The starting design is a nanobody of 115 residues, set against a bacterial HNH endonuclease, or possibly one domain of it.

Target sequence: MAMARHKSRRDFLTGEDFLKAEREKARKLRQTKWWRRKCASGICYYCGRKFKPSELTMDHLIPLAQGGKSVRENLVPACKECNNKKKYLMPWEWDEYLARLKGGTNES

Starting nanobody: EVQLVESGGGLVQAGESLRLSCAASGSIFPLLYMGWYRQPPGKQREGVAAIFPDGNTFYAESVKGRFAISKANAKNTVYLQMNSLRPEDTAVYYCKVVTVDGSYWGQGTQVTVSS

Backbone model:
Amino acid sequence: MAMARHKSRRDFLTGEDFLKAEREKARKLRQTKWWRRKCASGICYYCGRKFKPSELTMDHLIPLAQGGKSVRENLVPACKECNNKKKYLMPWEWDEYLARLKGGTNES
Amino acid sequence: EVQLVESGGGLVQAGESLRLSCAASGSIFPLLYMGWYRQPPGKQREGVAAIFPDGNTFYAESVKGRFAISKANAKNTVYLQMNSLRPEDTAVYYCKVVTVDGSYWGQGTQVTVSS
């Protein structure tokens, strides 16, 4: 019997190890000039309201728990309220919240 | 660009089952989730079920244990298995695909459950 599961770098990064690695990437990205510039306007990506740049959090468009990665294309500034609602609302409740904030869109 | 084609609706008796399908054409990357909503007669559209790329699922309380959402990743298709149907499940059912760039709705398929 081949024991031994051959462990590649990708296999090692599944589950909890993936989340730990991606959180560390996010932590490093928060300290970059790129992220500071992205927060400079103070605008929450979701609600469009203005905040102090220090009040914006880094949010993953595709959550880490759902396979999202800590890359620039997946990271947006979000206010605490929107970040919390995204975390705790059912998907359709979150969508209704966003639609109400943006006045709706013509998507079919 | 993205088009959703729903199928599987119809008229059934209470206690019977139906399976809805929704196939997405075009690119749905990067996908956030796929799901089903319904609009009962004279009521607002409401969420029914959602499935995320990692397979995690969410259900409205009124359908838990009776409905099951699933997907076929290779075909960009989401399914809704509806068991033990009740007259209050009567509605137009809509498929929704949500991506990073926006969301898309199907045209709806009617499900009517008679007693």
């Amino acid at each position: 019997m081949a024991m031994a599961r051959h462990k590649s770098r990708r296999d090692f990064l599944t589950g909890e190890d993936f989340l730990k690695a991606e959180r560390e990437k996010a932590r490093k990205l928060r300290q970059t000039k790129w992220w500071r510039r992205k927060c400079a306007s103070g605008i929450c990506y979701y609600c469009g309201r203005k905040f102090k740049p220090s009040e914006l959090t880094m949010d993953h468009l595709i959550p880490l728990a759902q396979g999202g990665k800590s890359v620039r294309e997946n990271l947006v500034p979000a206010c605490k309220e929107c970040n919390n609602k995204k975390k705790y609302l059912m998907p359709w409740e979150w969508d209704e919240y966003l639609a109400r904030l943006k006045g709706g869109t013509n998507e079919s | 660009e993205v088009q959703l084609v729903e199928s599987g609706g119809g008229l059934v008796q209470a206690g019977e089952s139906l399976r809805l399908s929704c196939a997405a054409s075009g690119s749905i990357f990067p996908l956030l989730y796929m799901g089903w909503y319904r609009q009962p007669p004279g009521k607002q559209r409401e969420g029914v079920a959602a499935i995320f790329p990692d397979g995690n699922t969410f259900y409205a309380e009124s359908v838990k244990g009776r409905f099951a959402i699933s997907k076929a990743n290779a075909k960009n298709t989401v399914y809704l298995q509806m068991n033990s149907l009740r007259p209050e499940d009567t509605a137009v059912y809509y498929c929704k695909v949500v991506t990073v760039d926006g969301s898309y709705w199907g045209q709806g398929t009617q499900v009517t459950v008679s007693s």

All structures and binding effects here are computed, so experiments might show something different. Residues are numbered sequentially along each chain, not by an antibody scheme.

The binder covers two patches. On a target loop, its L32 and V100 rest against L61, L32 also meets I62, and F52 and D54 lie against Q66. At the second patch, binder Y33, Y37, A50, F52 and F58 gather around the target's M90, P91 and W92. Nearby, target D95 takes hydrogen bonds from both tyrosines and a salt bridge from binder K96.

## Positions 32 and 52

What happens with L32->W + F52->N, in CDR1 and CDR2? The variant ranks worse than the starting design, which remains the parent. Leucine covered the target's L61 and I62, and phenylalanine its Q66 and P91. The variant has no reliable placement, but a small polar asparagine plausibly makes a poor substitute for the ring.

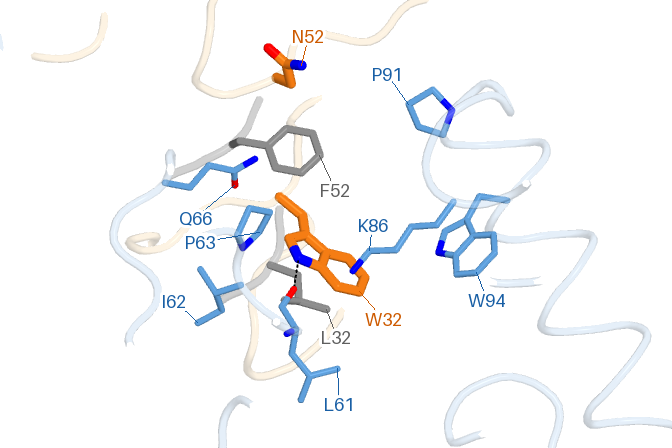
L32->W + F52->N near target L61, I62, Q66 and P91, with old side chains gray, new ones orange and target residues blue. The close-ups each come from a single predicted structure, whose polar contacts are dashed; the description keeps to bonds found in a majority of the models.

## Proline and isoleucine

How about L32->P + F52->I at the same sites? This is expected to reduce affinity, and the new contacts are uncertain. Both residues are nonpolar, so hydrophobicity alone seems insufficient. Proline may distort CDR1, or branched isoleucine may fit poorly between target Q66 and P91.

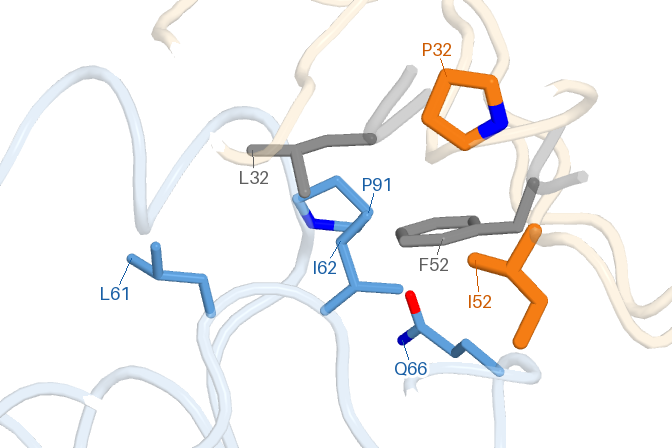
L32->P + F52->I beside target L61, I62, Q66 and P91.

## Positions 32 and 54

And L32->W + D54->L? Predicted binding is about the same, so the parent stays. Tryptophan leaves target L61, keeps I62 and reaches P63, K86 and W94, while leucine touches Q66 and adds G67. A wider footprint need not be a better one. Since tryptophan is tolerated here, suspicion for the first step leans toward the asparagine.

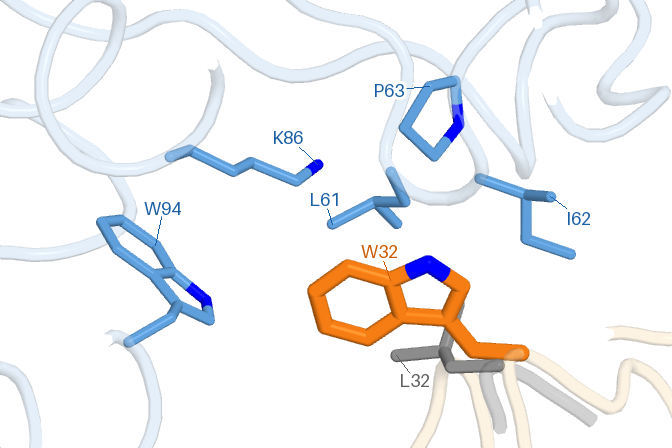
L32->W among target L61, I62, P63, K86 and W94.

## Positions 58 and 103

What does F58->L + S103->P do, across CDR2 and CDR3? The predicted effect is negative. The parent's F58 spans target M90, P91 and W92, whereas S103 has no lasting contact. Without a dependable pose, either lost packing or a proline-strained CDR3 could be responsible.

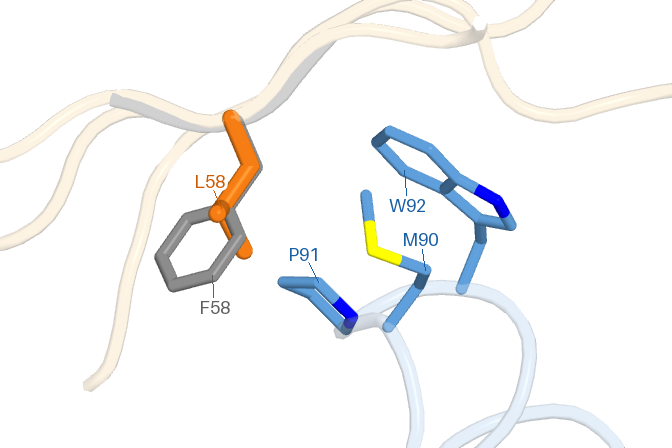
F58->L by target M90, P91 and W92, with the variant laid onto the parent's pose.

## Within CDR3

Where does V98->L + S103->A leave us? It is expected to be a weaker binder. Binder V98 only grazes target D95, and the variant cannot be placed with confidence, so the contacts do not explain this result.

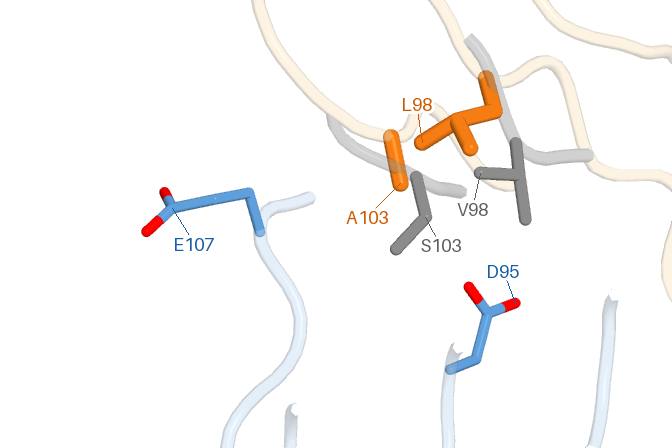
V98->L + S103->A with target D95 and E107.

## Positions 50 and 103

What would you expect from A50->P + S103->R? Predicted binding is reduced, and no clear pose emerges. The small A50 of CDR2 sits against target P91. Proline there removes a backbone hydrogen-bond donor and might disturb the fold, though the bulky arginine in CDR3 could also be at fault.

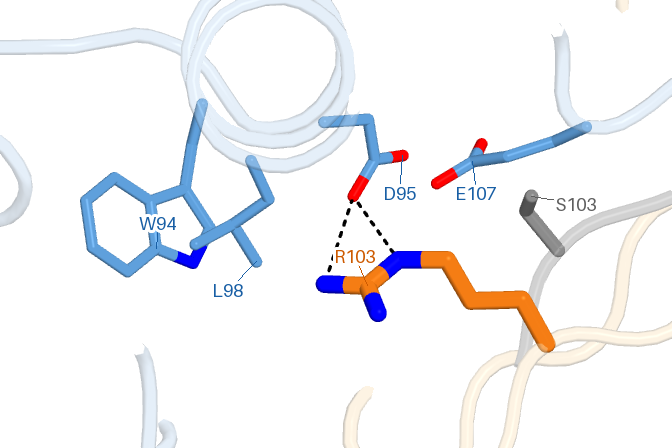
S103->R with target W94, D95, L98 and E107.

## Threonine and two aspartates

How does P30->T + L32->D + F52->D fare? It ranks worse, with its placement unresolved. Binder P30 only brushed target I62, but L32 and F52 covered the nonpolar L61, I62 and P91. Carboxylates there would probably give up water without gaining a charged partner.

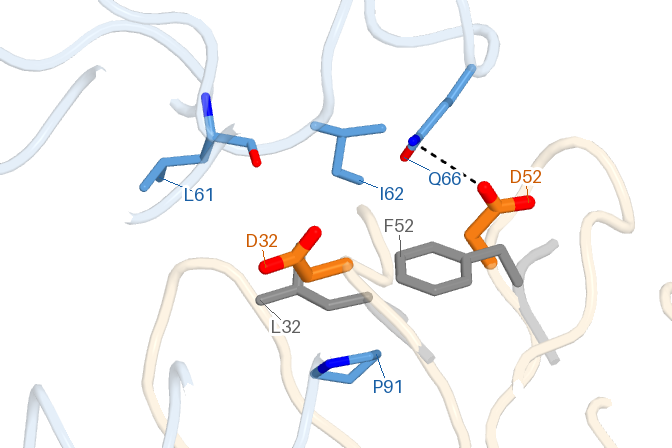
L32->D + F52->D near target L61, I62, Q66 and P91.

## A pair of glycines

What if side chains are removed, with P30->G + D54->G? This is expected to enhance affinity, and the variant becomes the parent. Position 30 loses its faint contact with target I62, and position 54 now only skims Q66. Glycine may let the loops settle more comfortably or relieve an awkwardly placed aspartate, but neither change is tested alone.

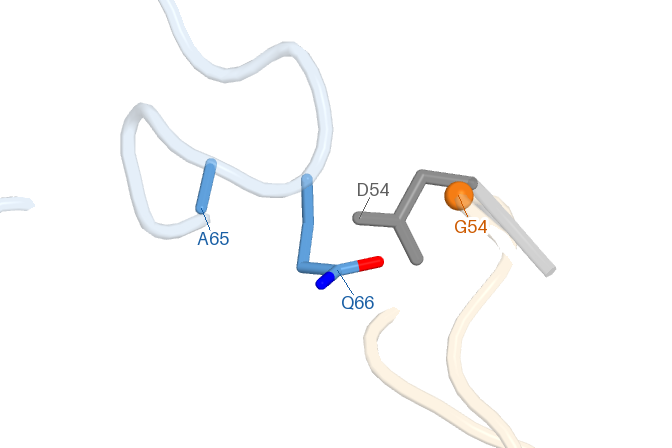
D54->G next to target A65 and Q66.

## Positions 31 and 56

Does L31->V + N56->D, in CDR1 and CDR2, make a difference? Predicted binding is essentially unchanged, and the parent is kept. Valine grazes target I62 as leucine did. Aspartate turns a light touch on Q66 into packing and a hydrogen bond, but binder F58 loses target W92, which may offset the gain.

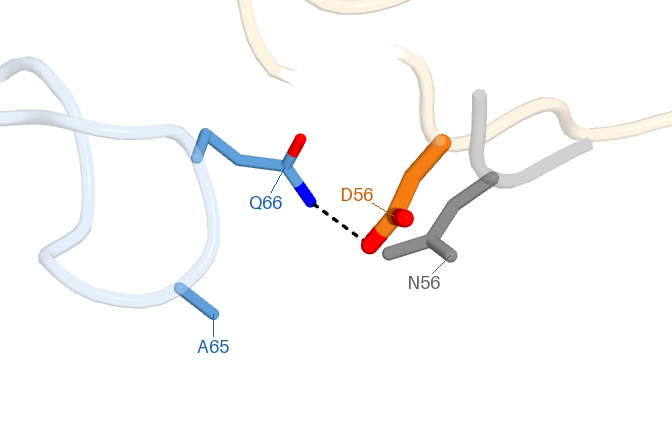
N56->D alongside target A65 and Q66.

## Positions 33 and 100

What follows from Y33->A + V100->I, in CDR1 and CDR3? The predicted effect is strongly negative, and the variant has no trustworthy pose. Alanine lacks both the ring that lay on target P91 and the hydroxyl that bonded to D95. That seems a likelier cause than adding one carbon to the valine beside target L61.

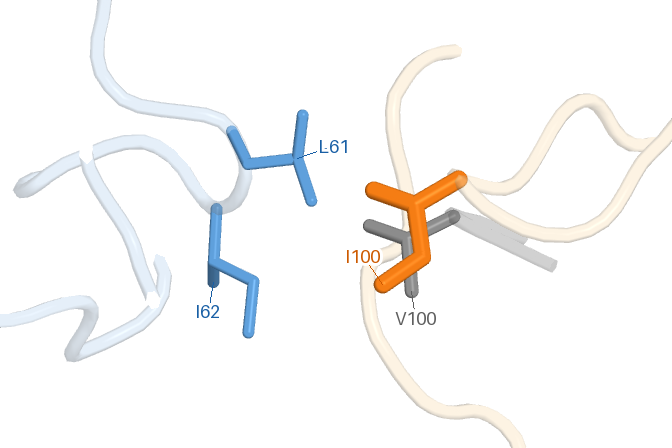
V100->I by target L61 and I62.

## Positions 52, 56 and 100

How do two earlier changes behave in a new combination, F52->M + N56->D + V100->I? Predicted binding is improved, and all three are carried forward. Methionine keeps target Q66 but gives up P91, D56 hydrogen-bonds to Q66, and binder P53 now packs there too. Isoleucine meets I62 where valine met L61. Flexible methionine may help CDR2 close around Q66, and the tolerance of isoleucine points back to Y33 as the previous step's costly loss.

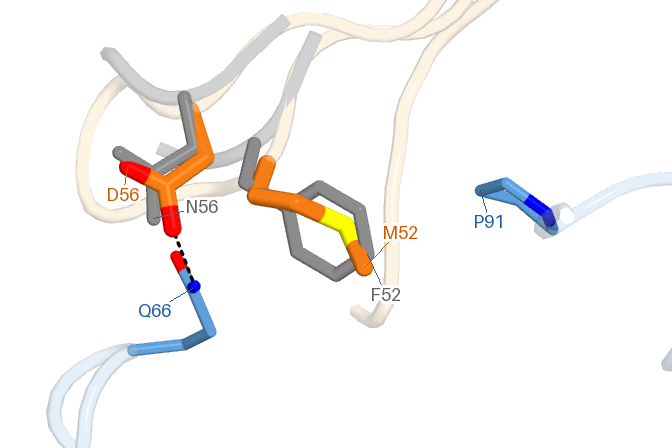
F52->M + N56->D with target Q66 and P91.

## Within CDR2

What comes of P53->A + F58->K? The variant ranks better and takes over as parent. Alanine eases away from target Q66, while lysine holds M90 and P91 but not W92. These thinner contacts do not explain the gain. Perhaps the loop relaxes without proline, or lysine packs with its carbon chain while its charge stays in water.

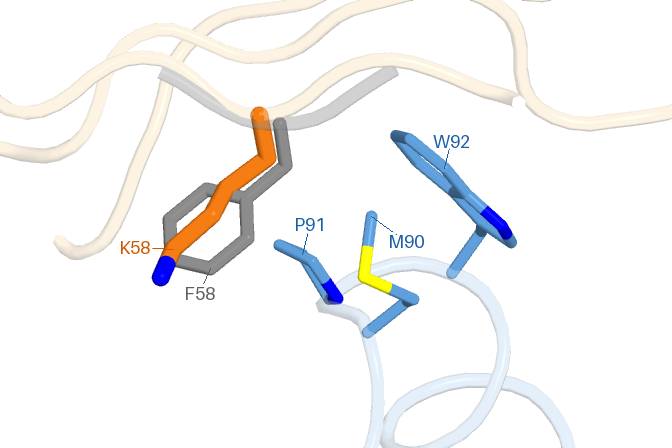
F58->K against target M90, P91 and W92.

## Positions 30 and 54

Suppose the glycines receive side chains, as G30->Y + G54->L? This is expected to reduce affinity. Tyrosine settles on target I62 and leucine on Q66 and G67, but the backbone hydrogen bond that the parent's G54 now makes to Q66 disappears. Close backbone approach may matter more here than added packing.

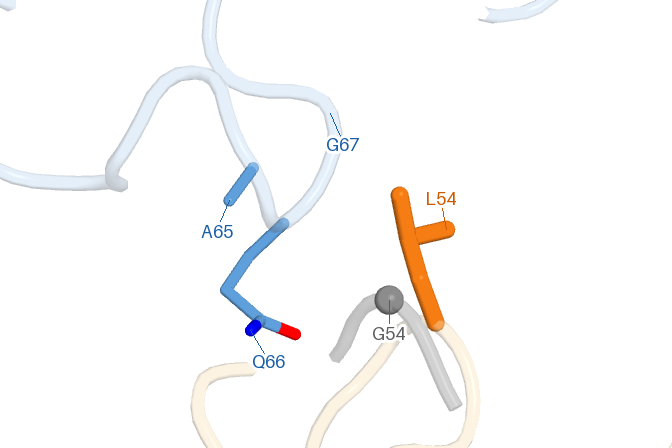
G54->L near target A65, Q66 and G67.

## Phenylalanines in CDR1

What about L31->F + Y33->F? It ranks worse. Position 31 still hardly reaches target I62. F33 retains the packing on P91 and D95 but cannot hydrogen-bond to D95, and binder K58 picking up W92 does not compensate. The missing hydroxyl is the likeliest explanation.

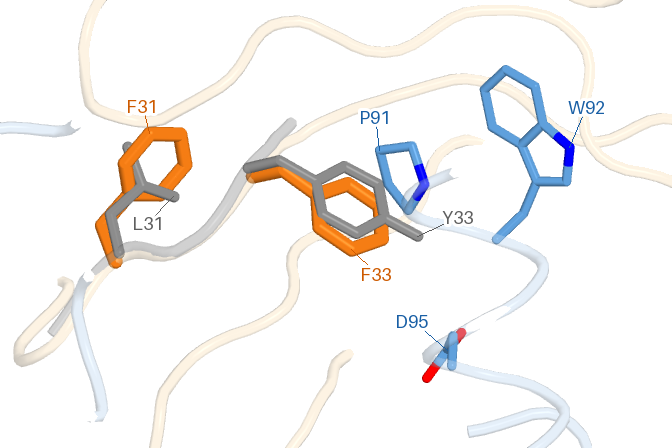
L31->F + Y33->F with target P91, W92 and D95.

## Positions 32 and 101

What is the effect of L32->I + D101->R, which reverses a charge in CDR3? The variant is expected to be a stronger binder and becomes the parent. Aspartate had no steady partner, whereas arginine forms a salt bridge with target E73. Isoleucine trades leucine's packing on I62 for light contact with L61 and I62. Elsewhere, binder F29 meets E73, D56 packs against Q66, and G54 bonds to Q66 backbone to backbone. The charge pairing is an appealing explanation, though the changes share the credit.

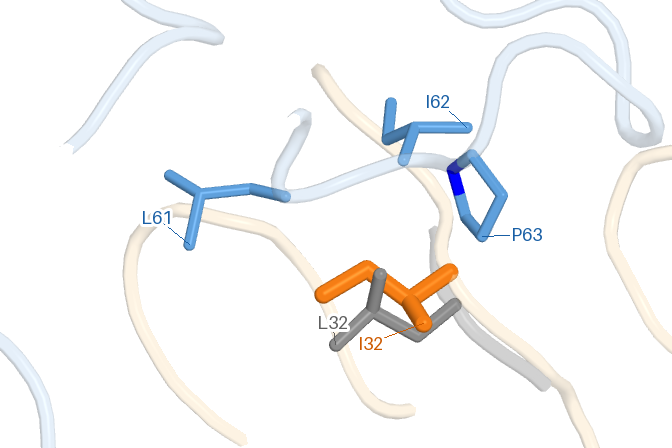
L32->I beside target L61, I62 and P63.

## Positions 54 and 100

How does G54->D + I100->N compare? Predicted binding is greatly reduced. Aspartate touches target Q66 without glycine's backbone hydrogen bonds, and polar asparagine keeps L61 but loses I62. Binder D56 also lets go of Q66, and F29 of E73. Both changes plausibly loosen the hold on the target loop.

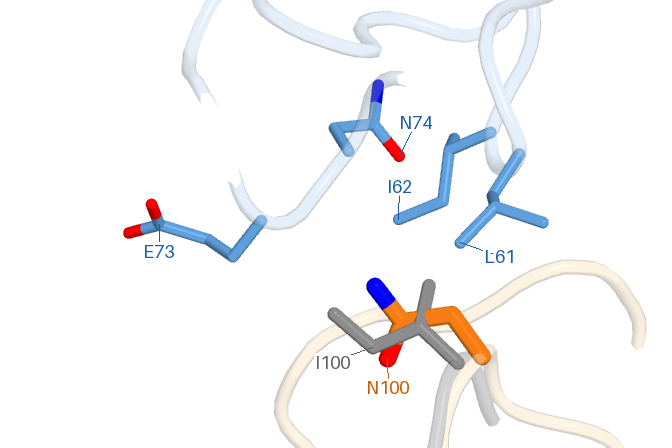
I100->N among target L61, I62, E73 and N74.

## What the target asks for

The best design carries P30->G + L32->I + F52->M + P53->A + D54->G + N56->D + F58->K + V100->I + D101->R. It ranks far better than the start, and its interface is predicted with confidence.

Final nanobody: EVQLVESGGGLVQAGESLRLSCAASGSIFGLIYMGWYRQPPGKQREGVAAIMAGGDTKYAESVKGRFAISKANAKNTVYLQMNSLRPEDTAVYYCKVVTIRGSYWGQGTQVTVSS

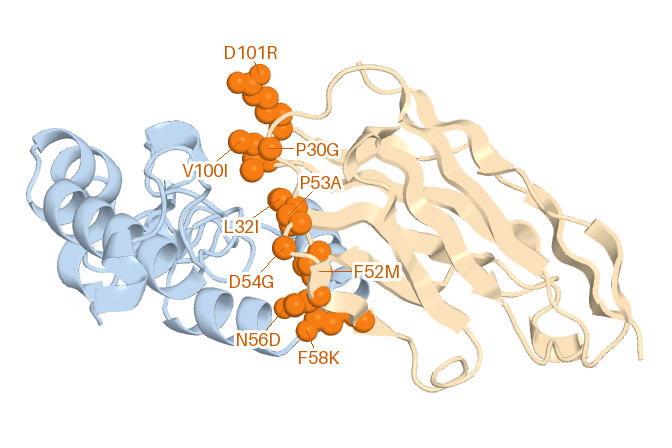
The whole final complex, with the target pale blue, the binder pale orange and side chains that differ from the start as orange spheres.

Around target D95, the predictions favor keeping binder Y33 with its hydroxyl, alongside Y37 and K96, which are never varied. Over target M90, P91 and W92, the final model places a small A50 and the long, flexible M52 and K58, with M52 again reaching P91 and K58 reaching W92.

At target Q66, they favor glycine at binder position 54, whose backbone can hydrogen-bond, and an acceptor such as aspartate at 56. Target L61 and I62 suit a nonpolar residue such as the binder's I100, and target E73 suits a positive charge at 101, with binder F29 packing alongside.

They disfavor trimming Y33, restoring a side chain at 54, and putting small polar residues at 32, 52 or 100. New prolines at 32, 50 and 103 also appear only in variants that rank worse. Since every step combines changes, each of these preferences is an inference, but together they favor well-placed hydrogen bonds and matched charges over sheer contact area.